# Fitting a nanobody to the helices of adenylyl-sulfate kinase

How does a binder grip a surface that is both oily and charged? This helical site on adenylyl-sulfate kinase sets hydrophobic Phe25, Ile161, Ala164 and Val167 among histidines and acidic residues. A nanobody must cover the former without stranding the polar groups of the latter.

Target sequence: MERKQASCYWITGLSGSGKTTLSTFLADHVRSSGRAVVQLDGDELRGVLATDAYTREERIAIGMRYSRLCKLIASQGIDVVIGVIGLFEEIHRWNRENIPGYIEVFIDTPMDELQRRDPKGIYARAQSGNISNVAGVDLEVDYPADPHIHLRWEEGKEVHIMTAELVEKIASC

Starting nanobody: QVQLQESGGGLVQAGGSLRLSCAASGNTSGIAVLGWYRQAPGKEREFVAAILNSGITFYADSVKGRFTISRDNAKNTVYLQMNSLKPEDTAVYYCASVTKGYWGQGTQVTVSS

The predicted pose of the binder on its target:
Amino acid sequence: MERKQASCYWITGLSGSGKTTLSTFLADHVRSSGRAVVQLDGDELRGVLATDAYTREERIAIGMRYSRLCKLIASQGIDVVIGVIGLFEEIHRWNRENIPGYIEVFIDTPMDELQRRDPKGIYARAQSGNISNVAGVDLEVDYPADPHIHLRWEEGKEVHIMTAELVEKIASC
Amino acid sequence: QVQLQESGGGLVQAGGSLRLSCAASGNTSGIAVLGWYRQAPGKEREFVAAILNSGITFYADSVKGRFTISRDNAKNTVYLQMNSLKPEDTAVYYCASVTKGYWGQGTQVTVSS
């Protein structure tokens, strides 16, 4: 039997949108379905690789390294689930052109809901002027124009529903 | 179409246990998630537990540690083991695939003090 093409699930969204949570559930789902998977997370990668990025240019450069890592892993027949802000058109375009099995997932959570959640206190600190270069606030980002899977948060939509939508839409790809 | 049929409800004393079943029939190949929801008289329907076809589970905080959801994919049947039942668990319990819009007719669970 020919090995199925490895998938690279690029789970992107602003801070607080639920990237890590959905990435973890997806990775667990893929693993439990019998496929090998590596889960990567932007926050963990920053720590492991000692990569700090603050400006738009720095974030694009680091994001491109993450994209190449995803390609390397996927080329070995191992699925990749990566949760990153990664909201930059240059990166999205490279991924589509260079990563076979690339699946772009955009978690679309309105800014007012992100500010309400604010689990790391990032948006509050940005509003008070205590930090800068916050994606979607004072650092410009490129929202995906045509992601393969567009997950829209709505009032009352809980994580089990978001996860179910993700899994069902992936099955349709 | 898909039909969801619940069974296993009934009357039980507080501290007791019940096991609910939800059998899915019809064209079930597109259902990746089944879950349990409940509605007490005069209250809104609330989430209890859900399970993906991969076995990944989700629980409401109010039932964690007391309820266990499981699935037999070969039978297209989902189970809810309810332990340490409390009077506030009294409700009609519905099996559902919310993303697909399928709901069962419900089964009554009554927990007496």
């Amino acid at each position: 039997m020919e090995r199925k093409q490895a998938s690279c699930y690029w789970i992107t969204g602003l801070s607080g949108s639920g990237k890590t949570t959905l990435s973890t559930f997806l990775a667990d789902h893929v693993r439990s379905s019998g496929r090998a998977v590596v889960q990567l997370d932007g926050d963990e990668l920053r720590g492991v690789l000692a990569t700090d990025a603050y400006t738009r240019e720095e974030r694009i450069a680091i994001g491109m390294r993450y994209s190449r890592l995803c390609k390397l892993i996927a080329s070995q027949g191992i699925d990749v689930v990566i949760g990153v802000i990664g909201l930059f058109e240059e990166i999205h375009r490279w991924n589509r052109e260079n990563i076979p099995g690339y699946i772009e997932v955009f978690i679309d959570t309105p800014m007012d809901e992100l500010q309400r959640r604010d689990p790391k206190g990032i948006y509050a600190r940005a509003q008070s002027g205590n930090i800068s270069n916050v994606a979607g606030v004072d650092l410009e980002v490129d929202y995906p124009a045509d992601p393969h899977i567009h997950l829209r948060w709505e009032e009352g939509k809980e994580v089990h529903i978001m996860t179910a939508e993700l899994v069902e839409k992936i099955a349709s790809c | 179409q898909v039909q969801l049929q619940e069974s296993g409800g009934g009357l039980v004393q507080a501290g007791g246990s019940l096991r609910l079943s939800c059998a899915a029939s019809g064209n079930t190949s597109g259902i990746a998630v089944l879950g349990w929801y409940r509605q007490a008289p005069g209250k809104e329907r609330e989430f209890v537990a859900a399970i993906l076809n991969s076995g990944i589970t989700f629980y409401a905080d109010s039932v964690k540690g007391r309820f266990t959801i499981s699935r037999d994919n070969a039978k297209n049947t989902v189970y809810l083991q309810m332990n340490s039942l409390k009077p506030e668990d009294t409700a009609v319990y519905y099996c559902a695939s919310v993303t697909k819009g399928y709901w069962g007719q419900g089964t009554q669970v009554t927990v007496s003090s």

Every structure and outcome here is computed, with nothing measured at the bench. Numbering runs sequentially along each chain and follows no antibody scheme. Each step makes substitutions in the template, the best nanobody so far, and the residues they contact belong to the target.

## Step 1: A50Y and F58Y

Problem: In CDR2, Ala50 rests on the target's His160, and Phe58 on Phe25, His160 and Thr163. Would A50Y with F58Y mature affinity?

Solution: No, predicted affinity erodes sharply. Tyr50 keeps His160 and hydrogen-bonds to Thr163, but Tyr58 shifts toward Val159, and both it and the binder's Ile56 leave Phe25. The paired rings may crowd each other.

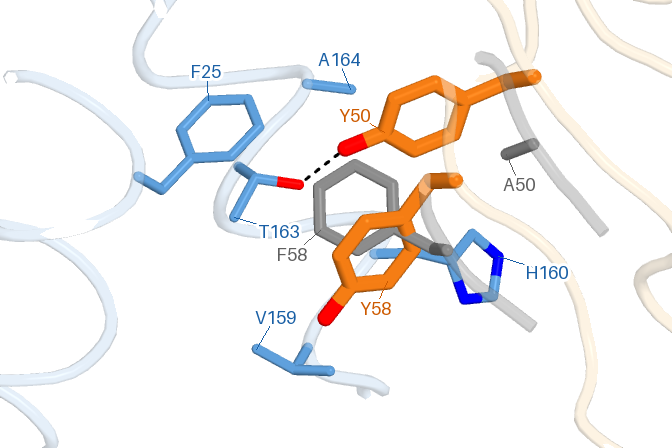
A50Y and F58Y near Phe25, His160 and Thr163, with old side chains gray, new ones orange and target residues blue. Here and below, any dashes link polar atoms that lie close in one sampled model; a bond that most other predictions lack is treated as absent in the text.

## Step 2: S54I and F58P

Problem: Ser54 in CDR2 hydrogen-bonds to the target's His29, while Phe58 covers Phe25, His160 and Thr163. Could S54I with F58P boost binding?

Solution: No, predicted binding drops steeply, and no reliable pose emerges. Losing the hydroxyl, losing the ring or straining the backbone with proline could each contribute.

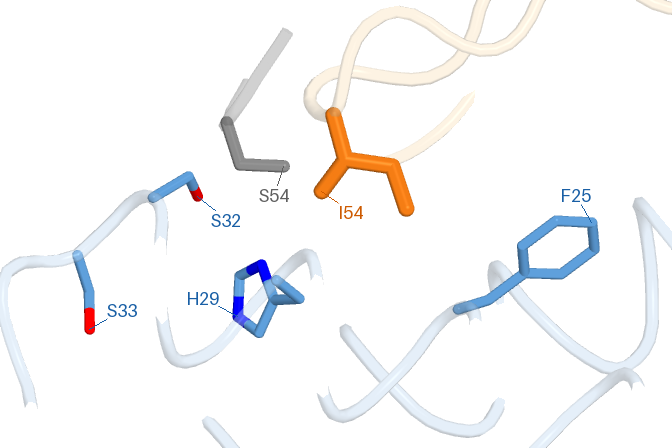
S54I near the target's Phe25, His29 and Ser32.

## Step 3: N53R

Problem: Asn53 in CDR2 only grazes the target's His29. Is N53R bad news for binding?

Solution: Yes, modelled binding suffers badly. Arg53 finds no lasting partner, and neighboring Ser54 stops packing against His29, so the long side chain may disturb the loop.

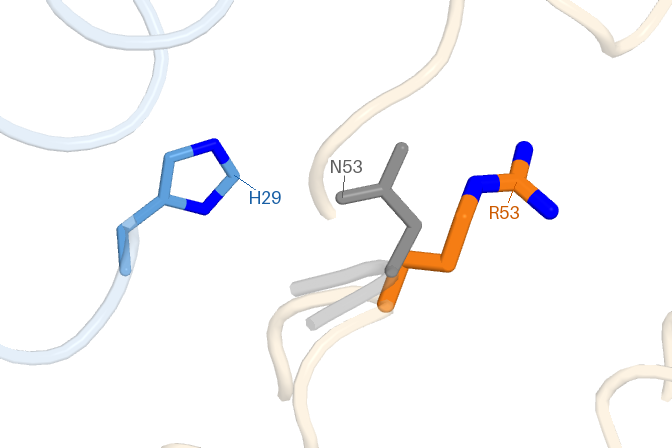
N53R beside the target's His29.

## Step 4: V33Y and N53T

Problem: Val33 in CDR1 touches the target's Ala164, and Asn53 brushes His29. How does predicted affinity change with V33Y and N53T?

Solution: It rises, and this becomes the template. Tyr33 spans His160, Ile161 and Ala164, while its backbone bonds to Glu168. It also hydrogen-bonds to His160, as framework Tyr37 ceases to. Thr53 stays peripheral, so tyrosine's reach is the likelier explanation, though the pair is not separated.

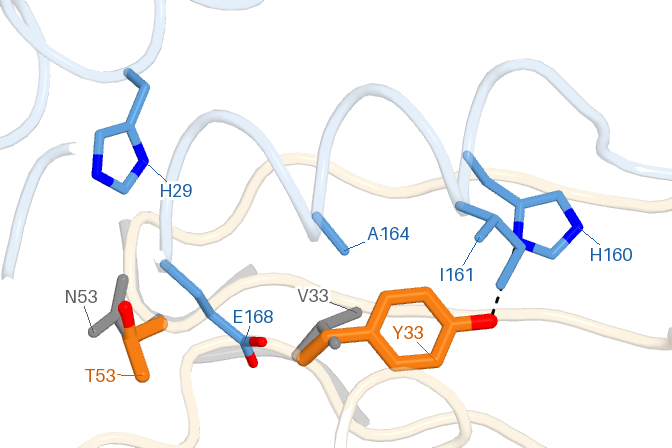
V33Y and N53T with the target's His29, His160, Ala164 and Glu168.

## Step 5: A50N and T99R

Problem: Ala50 now lacks a steady partner. Thr99 in CDR3 touches the target's Ala164 and hydrogen-bonds to Glu168. If we can afford only improvements, does A50N with T99R qualify?

Solution: It doesn't; computed binding plunges, leaving no dependable pose. Arginine might seem suited to nearby glutamates, but either new side chain may fit poorly.

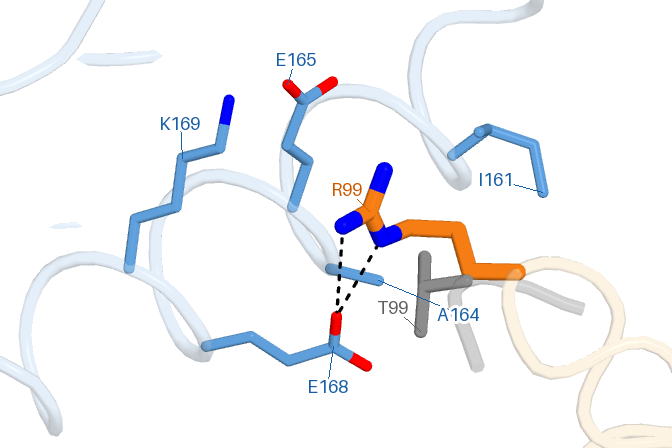
T99R near the target's Ala164, Glu165 and Glu168.

## Step 6: A32R and S54R

Problem: Ala32 in CDR1 packs against the target's Glu168 and bonds to it through the backbone. Ser54 bonds to His29. True or false: A32R with S54R binds about as well as the template?

Solution: False; it is predicted to bind far worse. Arg32 touches Glu168 and Ala171, and Arg54 reaches the target's His29, Ser32 and Ser33. Both original hydrogen bonds vanish, which extra reach apparently cannot repay.

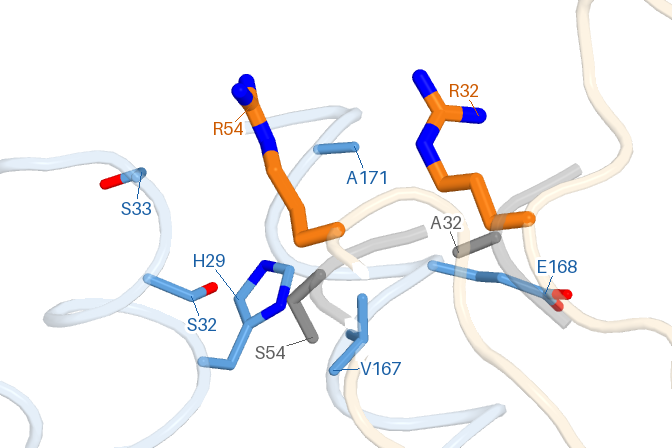
A32R and S54R with the target's His29, Ser32, Glu168 and Ala171.

## Step 7: F58Q

Problem: Phe58 lies against the target's Phe25, His160 and Thr163. Would F58Q count as affinity maturation?

Solution: No, predicted affinity erodes severely. Gln58 keeps those neighbors and hydrogen-bonds to Thr163, but the binder's Tyr33 loses His160. A flexible amide probably substitutes poorly for a broad ring.

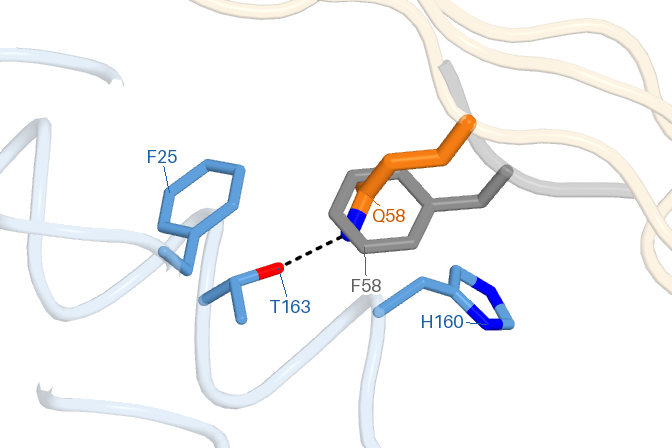
F58Q with the target's Phe25, His160 and Thr163.

## Step 8: L52V and F58L

Problem: Leu52 in CDR2 touches the target's Ala164, and Phe58 covers its usual patch. Could L52V with F58L strengthen binding?

Solution: No, binding is expected to weaken greatly. Val52 meets Val167, while Leu58 leaves Phe25 and only skims His160 and Thr163. The binder's Ala32 also loses Glu168. The smaller side chains may underfill the interface.

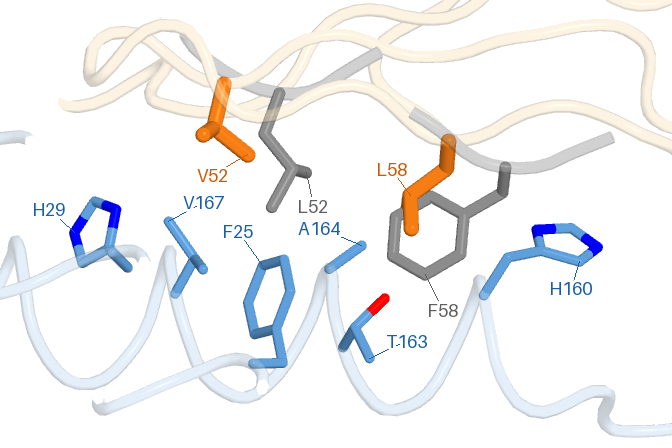
L52V and F58L with the target's Phe25, His160, Ala164 and Val167.

## Step 9: G30L and F58Y

Problem: Gly30 in CDR1 hardly reaches the target's Glu168, while Phe58 sits against Phe25, His160 and Thr163. Does G30L with F58Y spell trouble?

Solution: Yes, predicted binding suffers heavily. Tyr58 keeps the patch and hydrogen-bonds to Thr163. Leu30 stays marginal, and the binder's Ala32 loses its backbone bond to Glu168. Replacing glycine may distort CDR1, though the hydroxyl could also cost something.

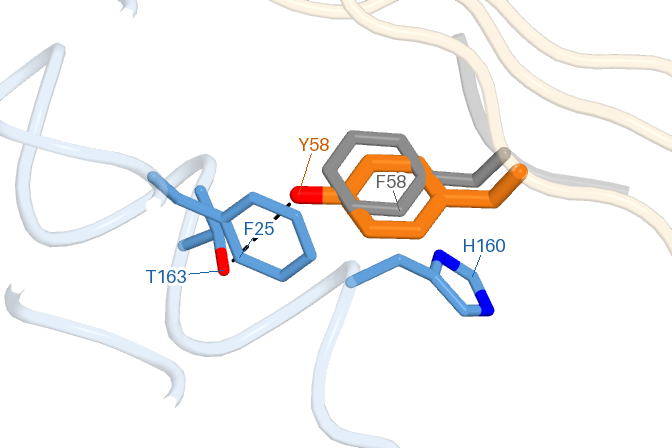
F58Y with the target's Phe25, His160 and Thr163.

## Step 10: F58W

Problem: Phe58 still meets the target's Phe25, His160 and Thr163. What does F58W do to predicted affinity?

Solution: It rises, and Trp58 joins the template. The partners are unchanged, so the larger ring presumably covers them more fully.

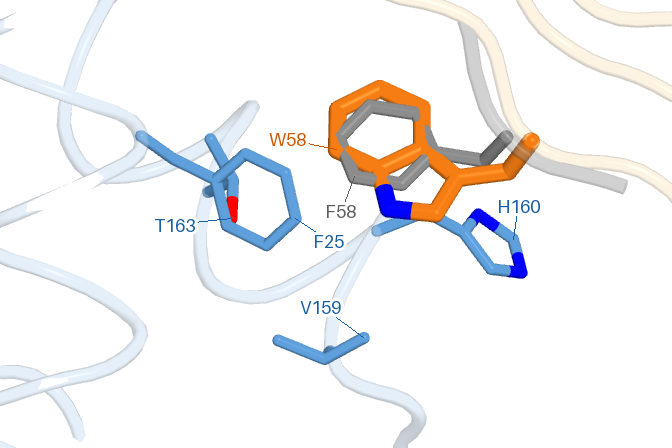
F58W with the target's Phe25, Val159, His160 and Thr163.

## Step 11: T99L

Problem: Thr99 touches the target's Ala164 and bonds to Glu168. Does T99L earn a place in a budget reserved for improvements?

Solution: It doesn't; computed binding is about flat, so Thr99 stays. Leu99 packs against Ala164 and Glu165 without the hydrogen bond, and the binder's Val98 leaves Ile161. Gains and losses seem to cancel.

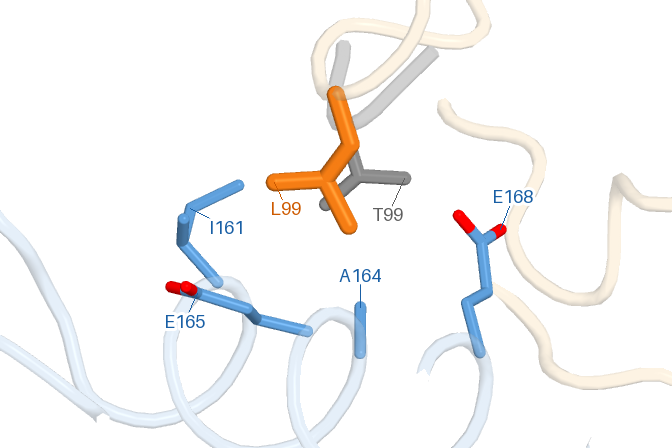
T99L with the target's Ile161, Ala164, Glu165 and Glu168.

## Step 12: A32L and G55R

Problem: Ala32 holds the target's Glu168 by packing and a backbone bond. Gly55 in CDR2 has no steady partner. True or false: A32L with G55R binds about like the template?

Solution: False; it is predicted to bind better, and both substitutions carry forward. Leu32 keeps Glu168 and adds Val167, to which the binder's Leu52 shifts from Ala164. A hydrophobic cluster plausibly helps. Arg55 makes no steady contact, and its share is unknown.

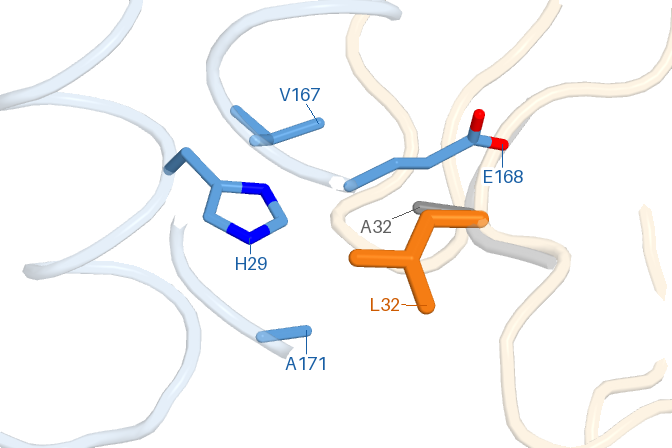
A32L with the target's Val167, Glu168 and Ala171.

## Step 13: L32A and Y33V

Problem: Leu32 touches the target's Val167 and Glu168, while Tyr33 spans His160, Ile161 and Ala164. Would L32A with Y33V mature affinity?

Solution: No, modelled affinity erodes markedly. Ala32 retains leucine's partners, but Val33 keeps only Ala164. The binder's Tyr37 and Ala50 return to His160, apparently without making up for the missing ring.

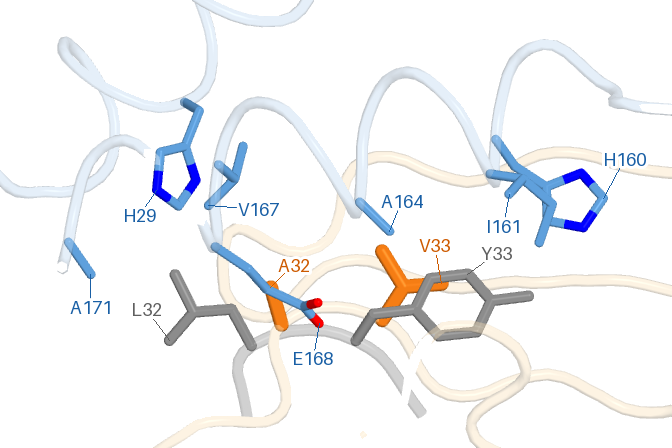
L32A and Y33V with the target's His160, Ala164, Val167 and Glu168.

## Step 14: G30Q and S54W

Problem: Gly30 skims the target's Glu168, and Ser54 bonds to His29. Could G30Q with S54W boost binding?

Solution: No, predicted binding falls a long way. Gln30 remains peripheral, and Trp54 trades His29 for the target's Ser32. The binder's Leu32 and Tyr33 lose their backbone bonds to Glu168, again suggesting that CDR1 needs its glycine.

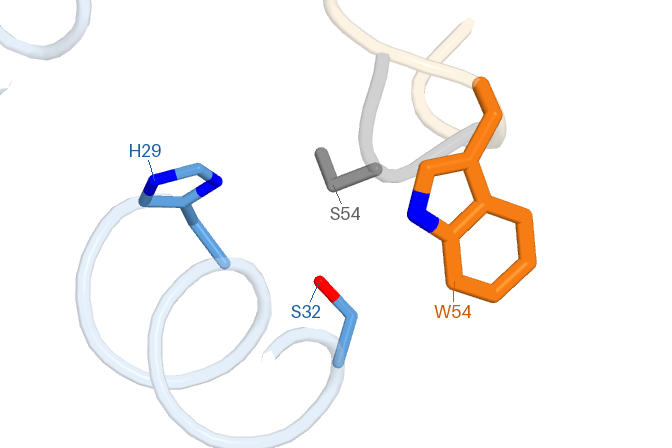
S54W with the target's His29 and Ser32.

## Step 15: L32V and W58F

Problem: Leu32 meets the target's Val167 and Glu168, and Trp58 covers Phe25, His160 and Thr163. Is L32V with W58F bad news?

Solution: Yes, computed binding suffers greatly. Both positions keep their packing partners, but the backbone bonds from Val32 and Tyr33 to Glu168 are absent. Valine's branching near the backbone may compound the cost of the smaller ring.

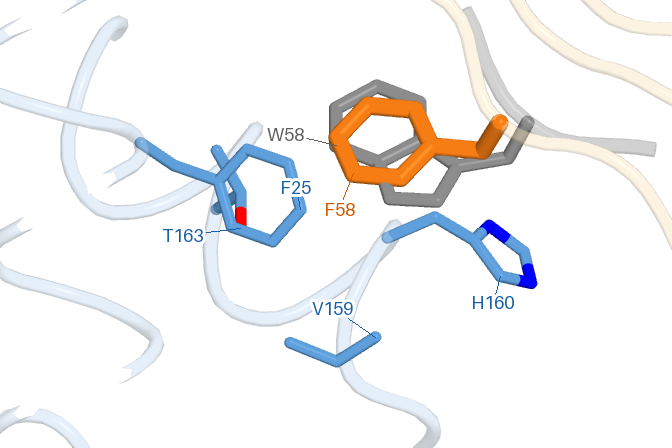
W58F with the target's Phe25, His160 and Thr163.

## Step 16: T53N and S54K

Problem: Thr53 brushes the target's His29, while Ser54 bonds to it. How does predicted affinity respond to T53N with S54K?

Solution: It falls steeply. Asn53 now hydrogen-bonds to His29, but Lys54 has no stable partner. Relocating the bond apparently cannot replace serine's close fit.

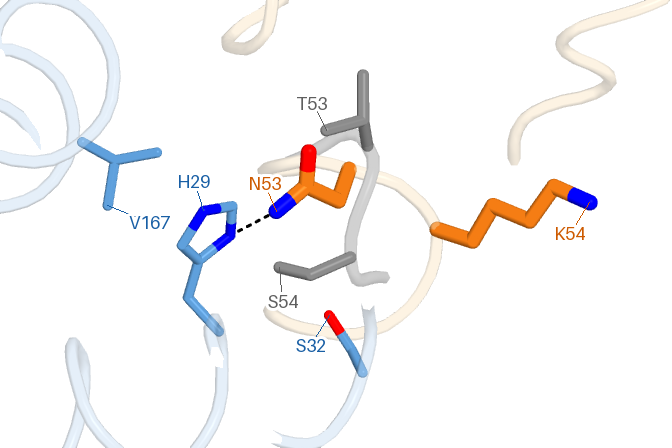
T53N and S54K with the target's His29 and Ser32.

## Step 17: Y33I and S54D

Problem: Tyr33 bonds to the target's His160 and Glu168, and Ser54 to His29. On our improvements-only budget, does Y33I with S54D qualify?

Solution: It doesn't; expected binding goes far down. Ile33 touches only Ala164, while Asp54 and the binder's Ile56 both lose His29. Weakening both loops probably explains the drop.

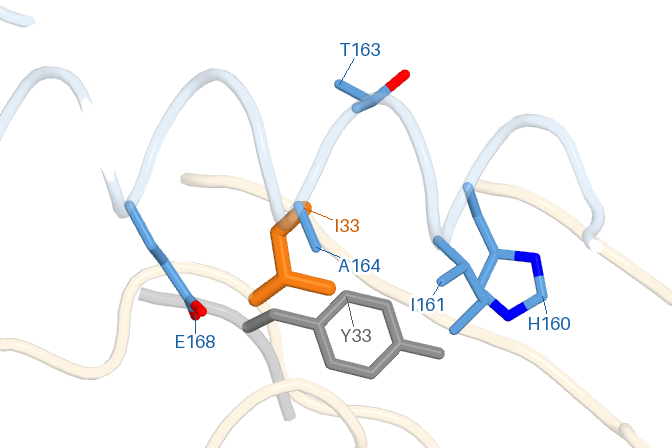
Y33I with the target's His160, Ile161, Ala164 and Glu168.

## What this target wants

The best design comes from step 12 and carries A32L, V33Y, N53T, G55R and F58W. It is predicted to bind far better than the start, with a confidently modelled interface.

Final nanobody: QVQLQESGGGLVQAGGSLRLSCAASGNTSGILYLGWYRQAPGKEREFVAAILTSRITWYADSVKGRFTISRDNAKNTVYLQMNSLKPEDTAVYYCASVTKGYWGQGTQVTVSS

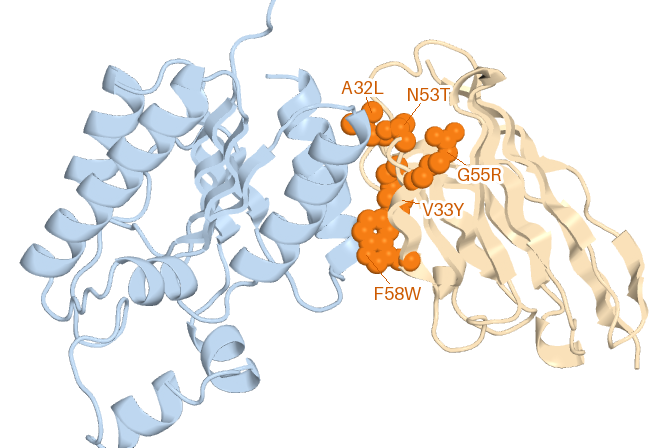
The final complex, with the target pale blue, the binder pale orange and changed side chains as orange spheres.

The predictions favor aromatic rings around the target's His160: binder Tyr33 reaching along Ile161 and Ala164, and Trp58 covering Phe25 and Thr163, supported by framework Phe47. They favor leucines at binder positions 32 and 52 against Val167, with CDR1 backbone bonds to Glu168. Small, polar Ser54 suits His29, while Ile56 covers Phe25, Asp28 and His29. In CDR3, Val98 meets Ile161, and position 99 accepts threonine or leucine.

The models argue against arginine at 53 and against shrinking the rings at 33 or 58. Replacing Gly30, Ala50 or Ser54 also looks risky, though those substitutions always come paired with others. Here an added hydrogen bond or charge is no guarantee of better predicted binding, and the designs that fare best extend their packing while keeping the bonds to His29 and Glu168.